The target is a toxin C-terminal domain-containing protein from Clostridium.

Target sequence: MKKKLKNKFEKPVRHPIPKIPPEGYLKINQRSRCGQAIYFNKKTKIYITPDVDQHNGGYWKVAYSPDALNSKSTRLGTYNKDLSKRIGD

Starting nanobody (both chains are numbered sequentially): EVQLVESGGGVVQPGGSLRLSCVASRIDVDSAIMAWYRQTPGNQRDWLATIRYGGSTKYADSVKGRFTVSRDNAKNTVYLQMNSLRPEDTALYYCRDQLRGYWGQGTLVTVSS

Folding the sequences together gives this model.
């Protein structure tokens, strides 16, 4: 639940849940534990799903398997919109 | 856009060693999932090694124990240390940003007597 704050002090910045994956990623017929779409890059074997928590302003959870997306202990991390920067676990 | 520039290739004798470098721009190598591949003529590119956040590494069986991937985050550079080189290691070597699919230009390694 988003806390209502005076605008200039809100952290982190929240953004819309991503609905369009980065280039090379295609939707698969499986969803994350949170019910979000999972996308797969067939060439690199990497799975991503929207980061609904956005604790650090992240866009994507990243992992080597669909099940690994569901826990911060098993995924590769959370990343920004174009996957250029790791935001957190 | 991401730019990856490999260097350090050359001619080396069997049993020798060589260190390849991959300098990245517009991506932080400490955030990325960086990999090394190689390609011989007429064949697909073969995955060799990967390094990711926290320094965790993985290797193909064909190079395990002989090749070591590492990085220097301050120089935004990924390395491939290749030891005990064999003629079959002769190939064009590429680094890759796995998350976004970008390739470098490649650097040639020739292992020959």
């Amino acid at each position: 639940m988003k806390k209502k704050l005076k605008n200039k002090f809100e952290k982190p910045v929240r953004h819309p849940i991503p609905k369009i994956p980065p280039e090379g990623y295609l939707k698969i017929n499986q969803r994350s534990r949170c019910g979000q779409a999972i996308y797969f890059n067939k060439k690199t074997k990497i799975y991503i799903t929207p980061d609904v928590d956005q604790h650090n302003g992240g866009y994507w959870k990243v992992a080597y398997s669909p099940d690994a997306l569901n826990s911060k202990s098993t995924r590769l991390g959370t990343y920004n919109k174009d996957l250029s920067k790791r935001i957190g676990d | 856009e991401v730019q990856l520039v490999e260097s350090g290739g050359g001619v080396v004798q069997p049993g020798g060693s060589l260190r390849l470098s991959c300098v990245a721009s517009r991506i932080d190598v400490d955030s990325a999932i960086m990999a090394w591949y190689r390609q011989t003529p007429g064949n697909q590119r073969d995955w060799l090694a990967t390094i990711r956040y926290g320094g965790s590494t993985k290797y193909a069986d064909s190079v395990k124990g002989r090749f070591t991937v590492s990085r220097d985050n301050a120089k935004n550079t990924v390395y491939l240390q290749m030891n005990s080189l064999r003629p079959e290691d002769t190939a064009l070597y590429y680094c890759r940003d796995q998350l976004r699919g970008y390739w470098g230009q490649g650097t040639l390694v020739t292992v020959s007597s």

Every structure and binding effect described here is computed rather than measured.

## Variant 1: T50N, Y53L

Together, T50N and Y53L in CDR2 are predicted to impair binding severely. In the parent sequence, Thr50 grazes the target's Tyr64 and Tyr53 rests against its Arg86. Leucine gives up a flat ring suited to arginine, but the variant has no reliable pose to test that explanation.

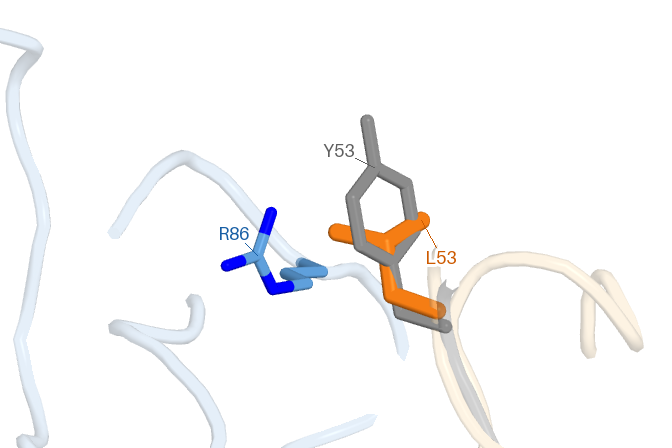
Y53L beside the target's Arg86, with the old side chain gray, the new one orange and target residues blue. These views use one predicted model apiece and draw its polar contacts as dashes; only those that persist from model to model count as bonds in the text.

## Variant 2: S31R, R52M

The pair S31R and R52M scores below the parent sequence. Ser31 in CDR1 hydrogen-bonds to the target's Tyr79 and Arg86 and lies against Lys85, while Arg52 contacts its Leu76. The new pose is uncertain, though Arg31 may be repelled by this positive patch.

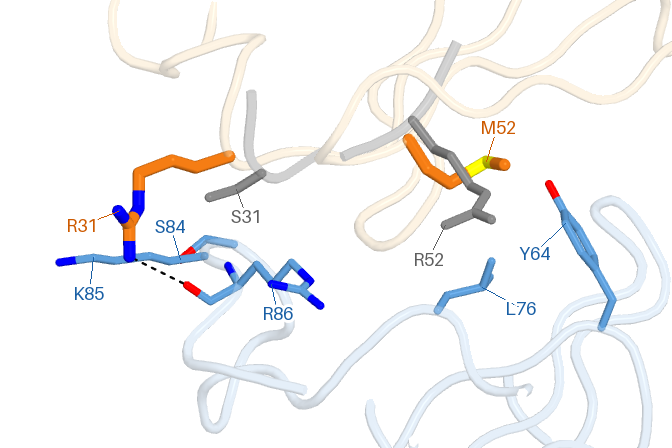
S31R and R52M with the target's Tyr64, Leu76, Lys85 and Arg86.

## Variant 3: R52A, Y53E

Combining R52A with Y53E is expected to hurt. Glutamate could in principle attract the target's Arg86, yet no convincing complex emerges. Losing both the ring beside Arg86 and the long side chain against the target's Leu76 may cost too much.

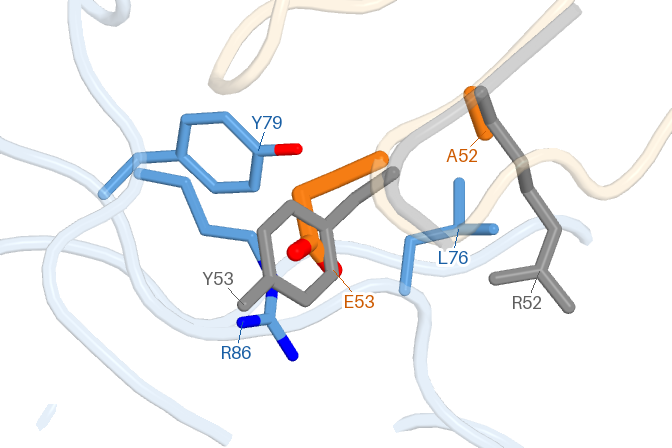
R52A and Y53E near the target's Leu76, Tyr79 and Arg86.

## Variant 4: S31L, Q98H

S31L, with Q98H in CDR3, is predicted to improve binding. Leu31 lies against the target's Lys85, whose long carbon stem suits a hydrophobic partner, and bonds backbone to backbone with Arg86. His98 settles onto the target's Ile46, which glutamine only brushed. Better packing may outweigh the lost hydrogen bonds, including Ser31's to the target's Tyr79 and Arg100's to its Asp82 backbone. Both mutations join the parent sequence.

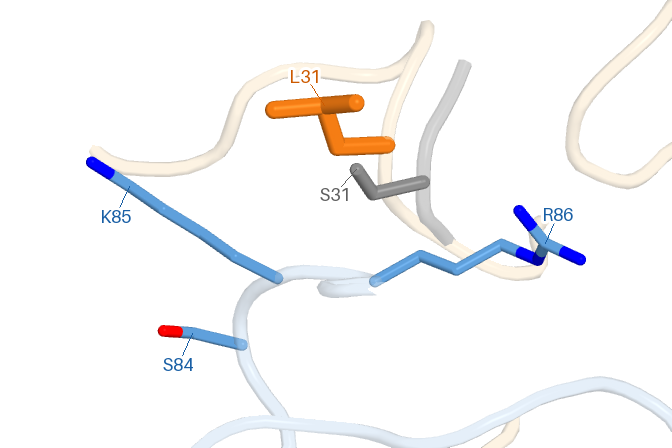
S31L alongside the target's Ser84, Lys85 and Arg86.

## Variant 5: A32K, H98D

A32K plus H98D is predicted to be highly damaging, leaving no dependable pose. Ala32 only skims the target's Ser84, and lysine may be too large there. Asp98 would put a charge against the target's hydrophobic Ile46.

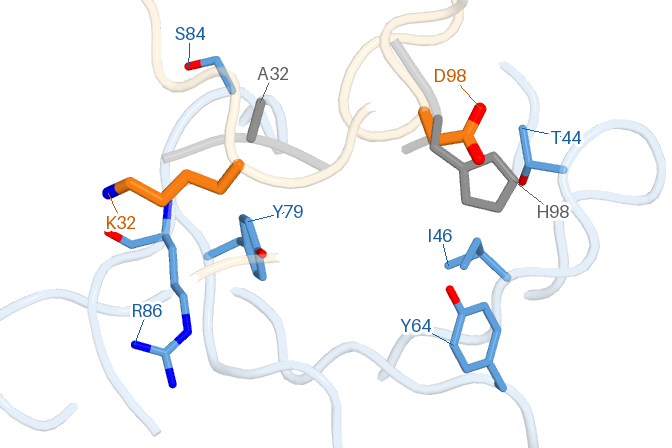
A32K and H98D overlaid on the parent pose, near the target's Thr44, Ile46 and Ser84.

## Variant 6: L31Q, K58Y

With L31Q and K58Y, the nanobody scores far below its parent. Polar glutamine may cover the target's Lys85 less well than leucine, while tyrosine adds bulk where Lys58 just reaches the target's Tyr64. The pose is too uncertain to tell which matters.

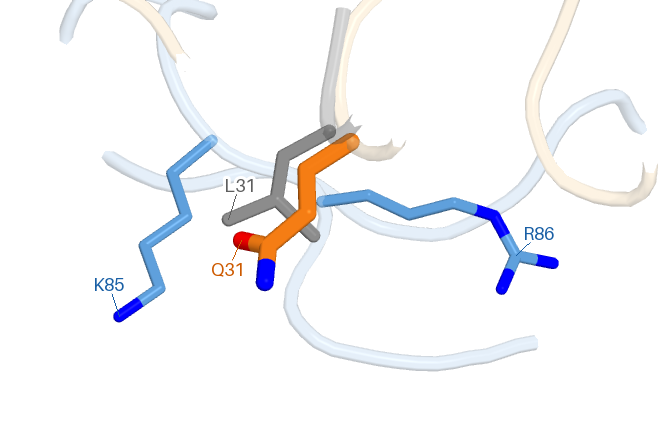
L31Q next to the target's Lys85 and Arg86.

## Variant 7: R52K, R100K

R52K and R100K are predicted to diminish binding sharply. In the parent, Arg52 leans on the target's Leu76, and Arg100 in CDR3 forms a salt bridge with its Asp82 while lying along Leu83 and Ser84. Lysine keeps the charge, so the loss of a clear pose suggests that arginine's reach or flat tip matters at one site or both.

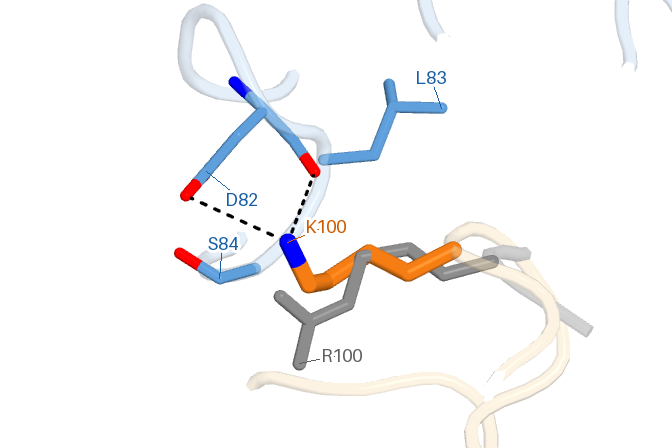
R100K with the target's Asp82, Leu83 and Ser84.

## Variant 8: R52D, Y53H

Pairing R52D with Y53H is expected to hurt considerably, and the binding mode becomes unclear. Histidine still offers the target's Arg86 a ring, whereas aspartate may be too short and polar to replace Arg52 against its Leu76.

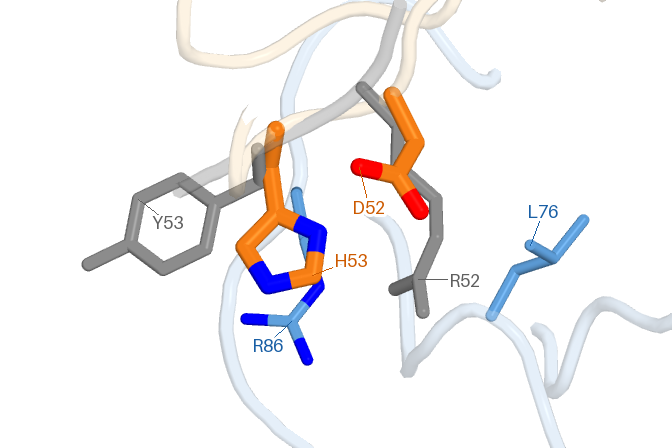
R52D and Y53H by the target's Leu76 and Arg86.

## Variant 9: L31F, L99F

L31F and L99F together are predicted to impair binding heavily. Leu99 in CDR3 nestles among the target's Ile46, Val62, Tyr79 and Leu83, with its backbone bonded to Tyr25. Phenylalanine may overfill this pocket, or fit poorly at position 31 beside the target's Lys85. No trustworthy pose settles the question.

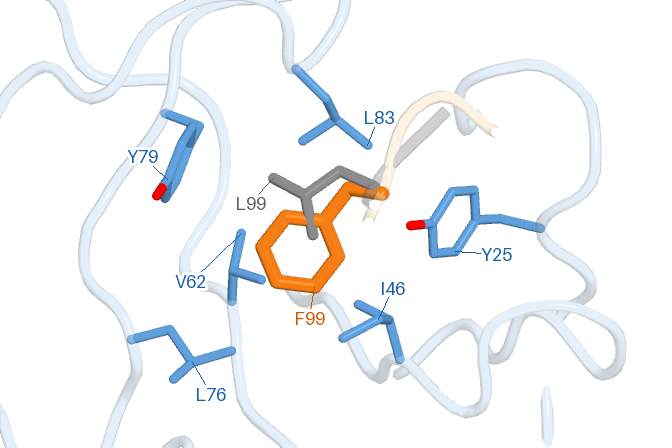
L99F overlaid on the parent pose, among the target's Tyr25, Ile46, Val62, Tyr79 and Leu83.

## Variant 10: Y53H, R96Q

Y53H, now accompanied by R96Q, is predicted to boost binding. His53 keeps the contact with the target's Arg86. Gln96 gives up a hydrogen bond to the target's Lys43 backbone and only grazes Thr44. These contacts do not explain the gain, though shedding positive charge may suit such a basic target. Both mutations are kept, and the contrast with variant 8 casts suspicion on R52D.

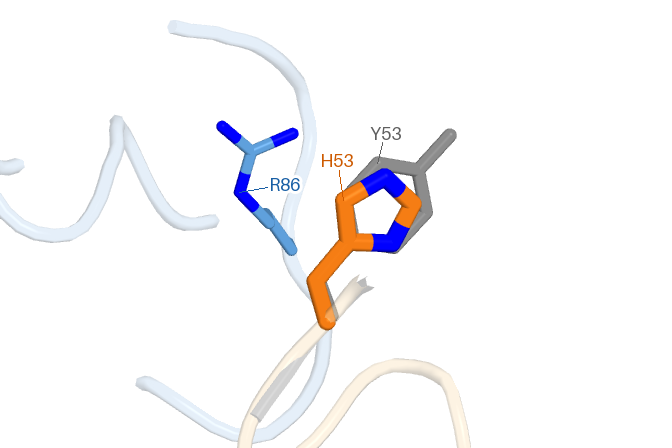
Y53H facing the target's Arg86.

## Variant 11: L31E, T50S

The combination of L31E and T50S scores well below the parent sequence. Glu31 retains leucine's contacts with the target's Lys85 and Arg86, but gains no salt bridge to offset its polarity. Ser50 loses the hydrogen bond that Thr50 now makes to the target's Tyr64. Either could account for the drop.

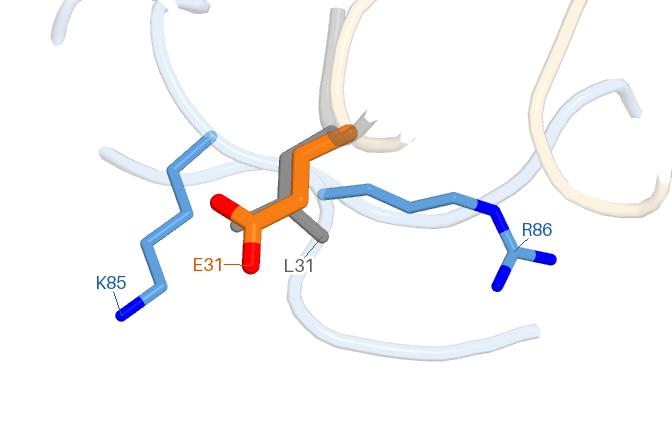
L31E against the target's Lys85 and Arg86.

## Variant 12: I33Y, H98R

I33Y with H98R is predicted to be very damaging. Ile33 in CDR1 sits against the target's Leu76 and Tyr79, and His98 against its Thr44 and Ile46. The larger replacements may crowd these surfaces, although no credible pose is available to show it.

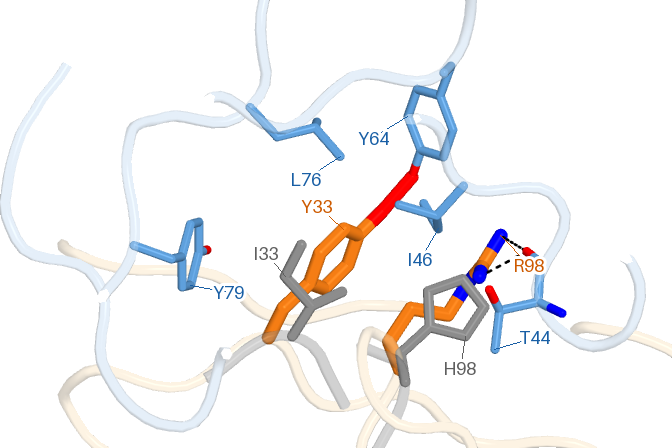
I33Y and H98R with the target's Thr44, Ile46, Leu76 and Tyr79.

## Variant 13: R52E, G55D

R52E and G55D, both in CDR2, are predicted to be advantageous. Glu52 still contacts the target's Leu76 and now also lies against Tyr64 and hydrogen-bonds to it. Asp55, like the glycine, has no lasting contact, but may help through overall charge.

Elsewhere, His53 gains a hydrogen bond to the target's Arg86 and His98 gains one to its Thr44 backbone, while Arg100 loses packing against Asp82 but keeps the salt bridge. This variant becomes the parent sequence.

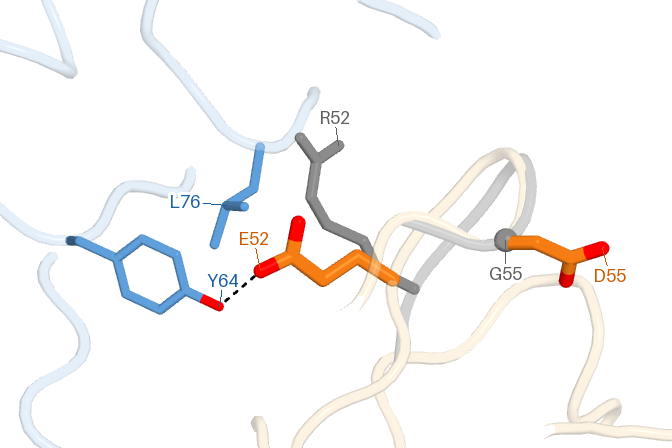
R52E and G55D, shown with the target's Tyr64 and Leu76.

## Variant 14: L31N, R100S

L31N and R100S are expected to hurt badly, and the pose becomes unreliable. Serine cannot replace Arg100's salt bridge to the target's Asp82, and asparagine offers its Lys85 less hydrophobic surface than leucine does.

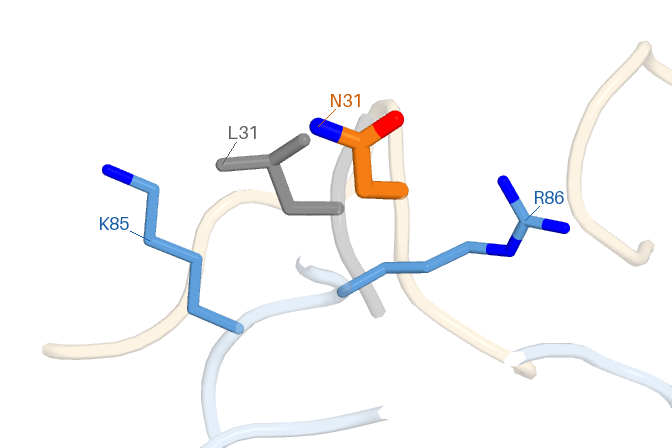
L31N near the target's Lys85 and Arg86.

## Variant 15: I27L, I33V

The CDR1 mutations I27L and I33V are predicted to be tolerated, scoring about level with the parent. Residue 27 skims the target's Ser84 either way. The smaller Val33 loses the target's Leu76 and hardly reaches Tyr79, so that packing seems to have some slack. The parent sequence stays unchanged.

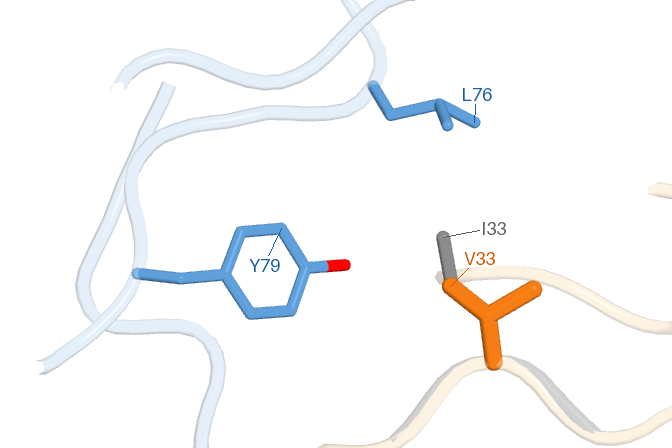
I33V with the target's Leu76 and Tyr79.

## Variant 16: L31S, H53R

Reverting through L31S while adding H53R is predicted to diminish binding greatly. Ser31 makes only glancing contacts around the target's Lys85 and Arg86, and Ile33 slips off the target's Tyr79. Arg53 gains a salt bridge to the target's Asp89, but trades histidine's hydrogen bond with Arg86 for a likely repulsion between positive charges.

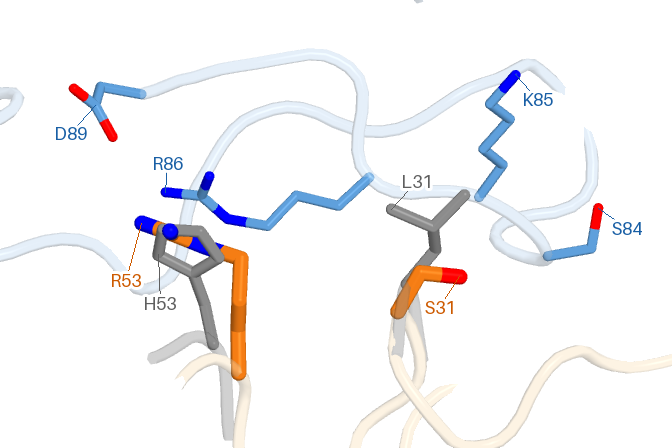
L31S and H53R among the target's Ser84, Lys85, Arg86 and Asp89.

## Variant 17: I27L, D28T

I27L with D28T is predicted to make little difference. Leu27 brushes the target's Ser84 as isoleucine does, and neither residue at position 28 holds a contact. This stretch of CDR1 appears peripheral, and neither mutation is kept.

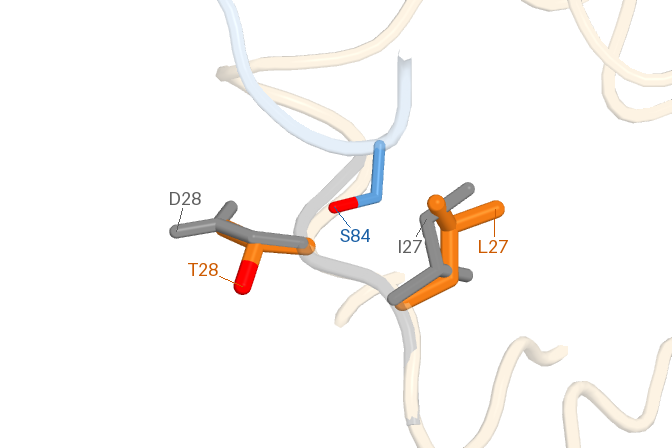
I27L and D28T, shown with the target's Ser84.

## Variant 18: E52D, R100K

E52D plus R100K scores far below the parent sequence, with no settled pose. Both preserve charge but shorten the side chain. Asp52 may fall short of the target's Tyr64 and Leu76, and Lys100 may not reproduce arginine's hold on its Asp82.

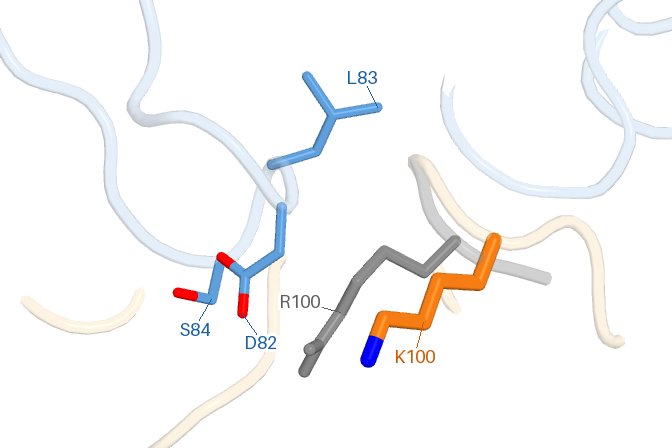
R100K beside the target's Asp82, Leu83 and Ser84.

## Variant 19: H53D, R100H

H53D and R100H are predicted to impair binding strongly. Aspartate complements the charge of the target's Arg86 but removes the ring against it, and the shorter, mostly neutral His100 is unlikely to form a salt bridge with its Asp82. Without a firm pose, both explanations are tentative.

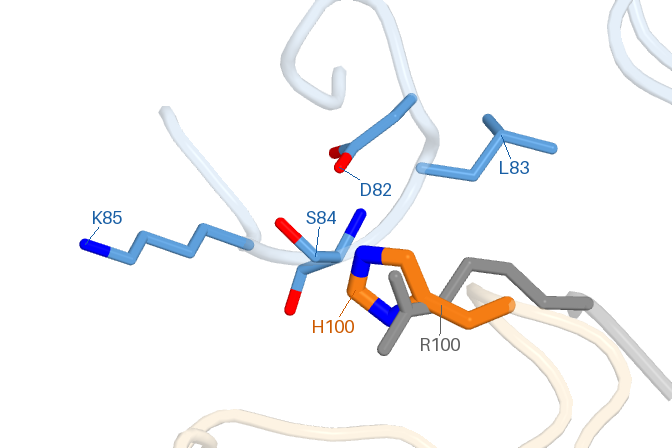
R100H overlaid on the parent pose, near the target's Asp82, Leu83, Ser84 and Lys85.

## What the predictions favor

The best design is variant 13, carrying S31L, R52E, Y53H, G55D, R96Q and Q98H. It is predicted to bind far better than the starting nanobody, with a confidently modelled interface.

Final sequence: EVQLVESGGGVVQPGGSLRLSCVASRIDVDLAIMAWYRQTPGNQRDWLATIEHGDSTKYADSVKGRFTVSRDNAKNTVYLQMNSLRPEDTALYYCQDHLRGYWGQGTLVTVSS

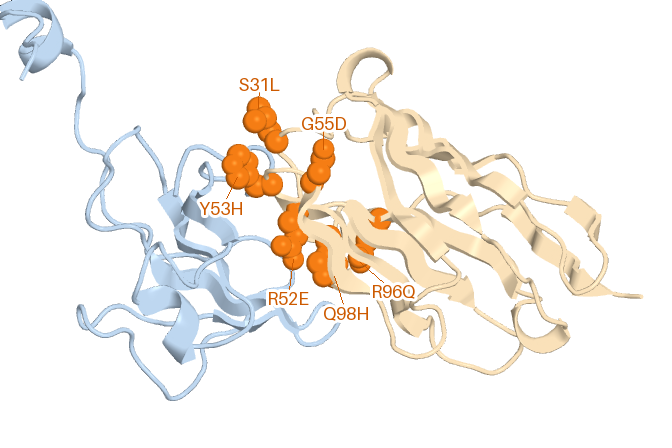
The final complex, with the target pale blue, the nanobody pale orange and side chains that differ from the start as orange spheres.

Because mutations came in pairs, preferences at single positions are inferences. In CDR3, the predictions favor leucine at 99 for the target's pocket of Ile46, Val62, Tyr79 and Leu83, arginine at 100 for its Asp82, and histidine at 98 against its Thr44 and Ile46.

In CDR1, they favor leucine at 31 along the target's Lys85 and a modest, branched hydrophobe at 33 near its Leu76 and Tyr79. In CDR2, they favor glutamate at 52, long enough to reach the target's Tyr64, and a ring such as histidine at 53 against its Arg86. The nanobody's Thr50 and Lys58 are worth keeping beside that same tyrosine.

The predictions argue against bulky aromatics at 31, 33 or 99, aspartate at 52, new positive charges beside the target's Lys85 and Arg86, and any of the tested replacements for Arg100. Matching charge alone seems insufficient on this surface, where side chains also need the length and shape to pack.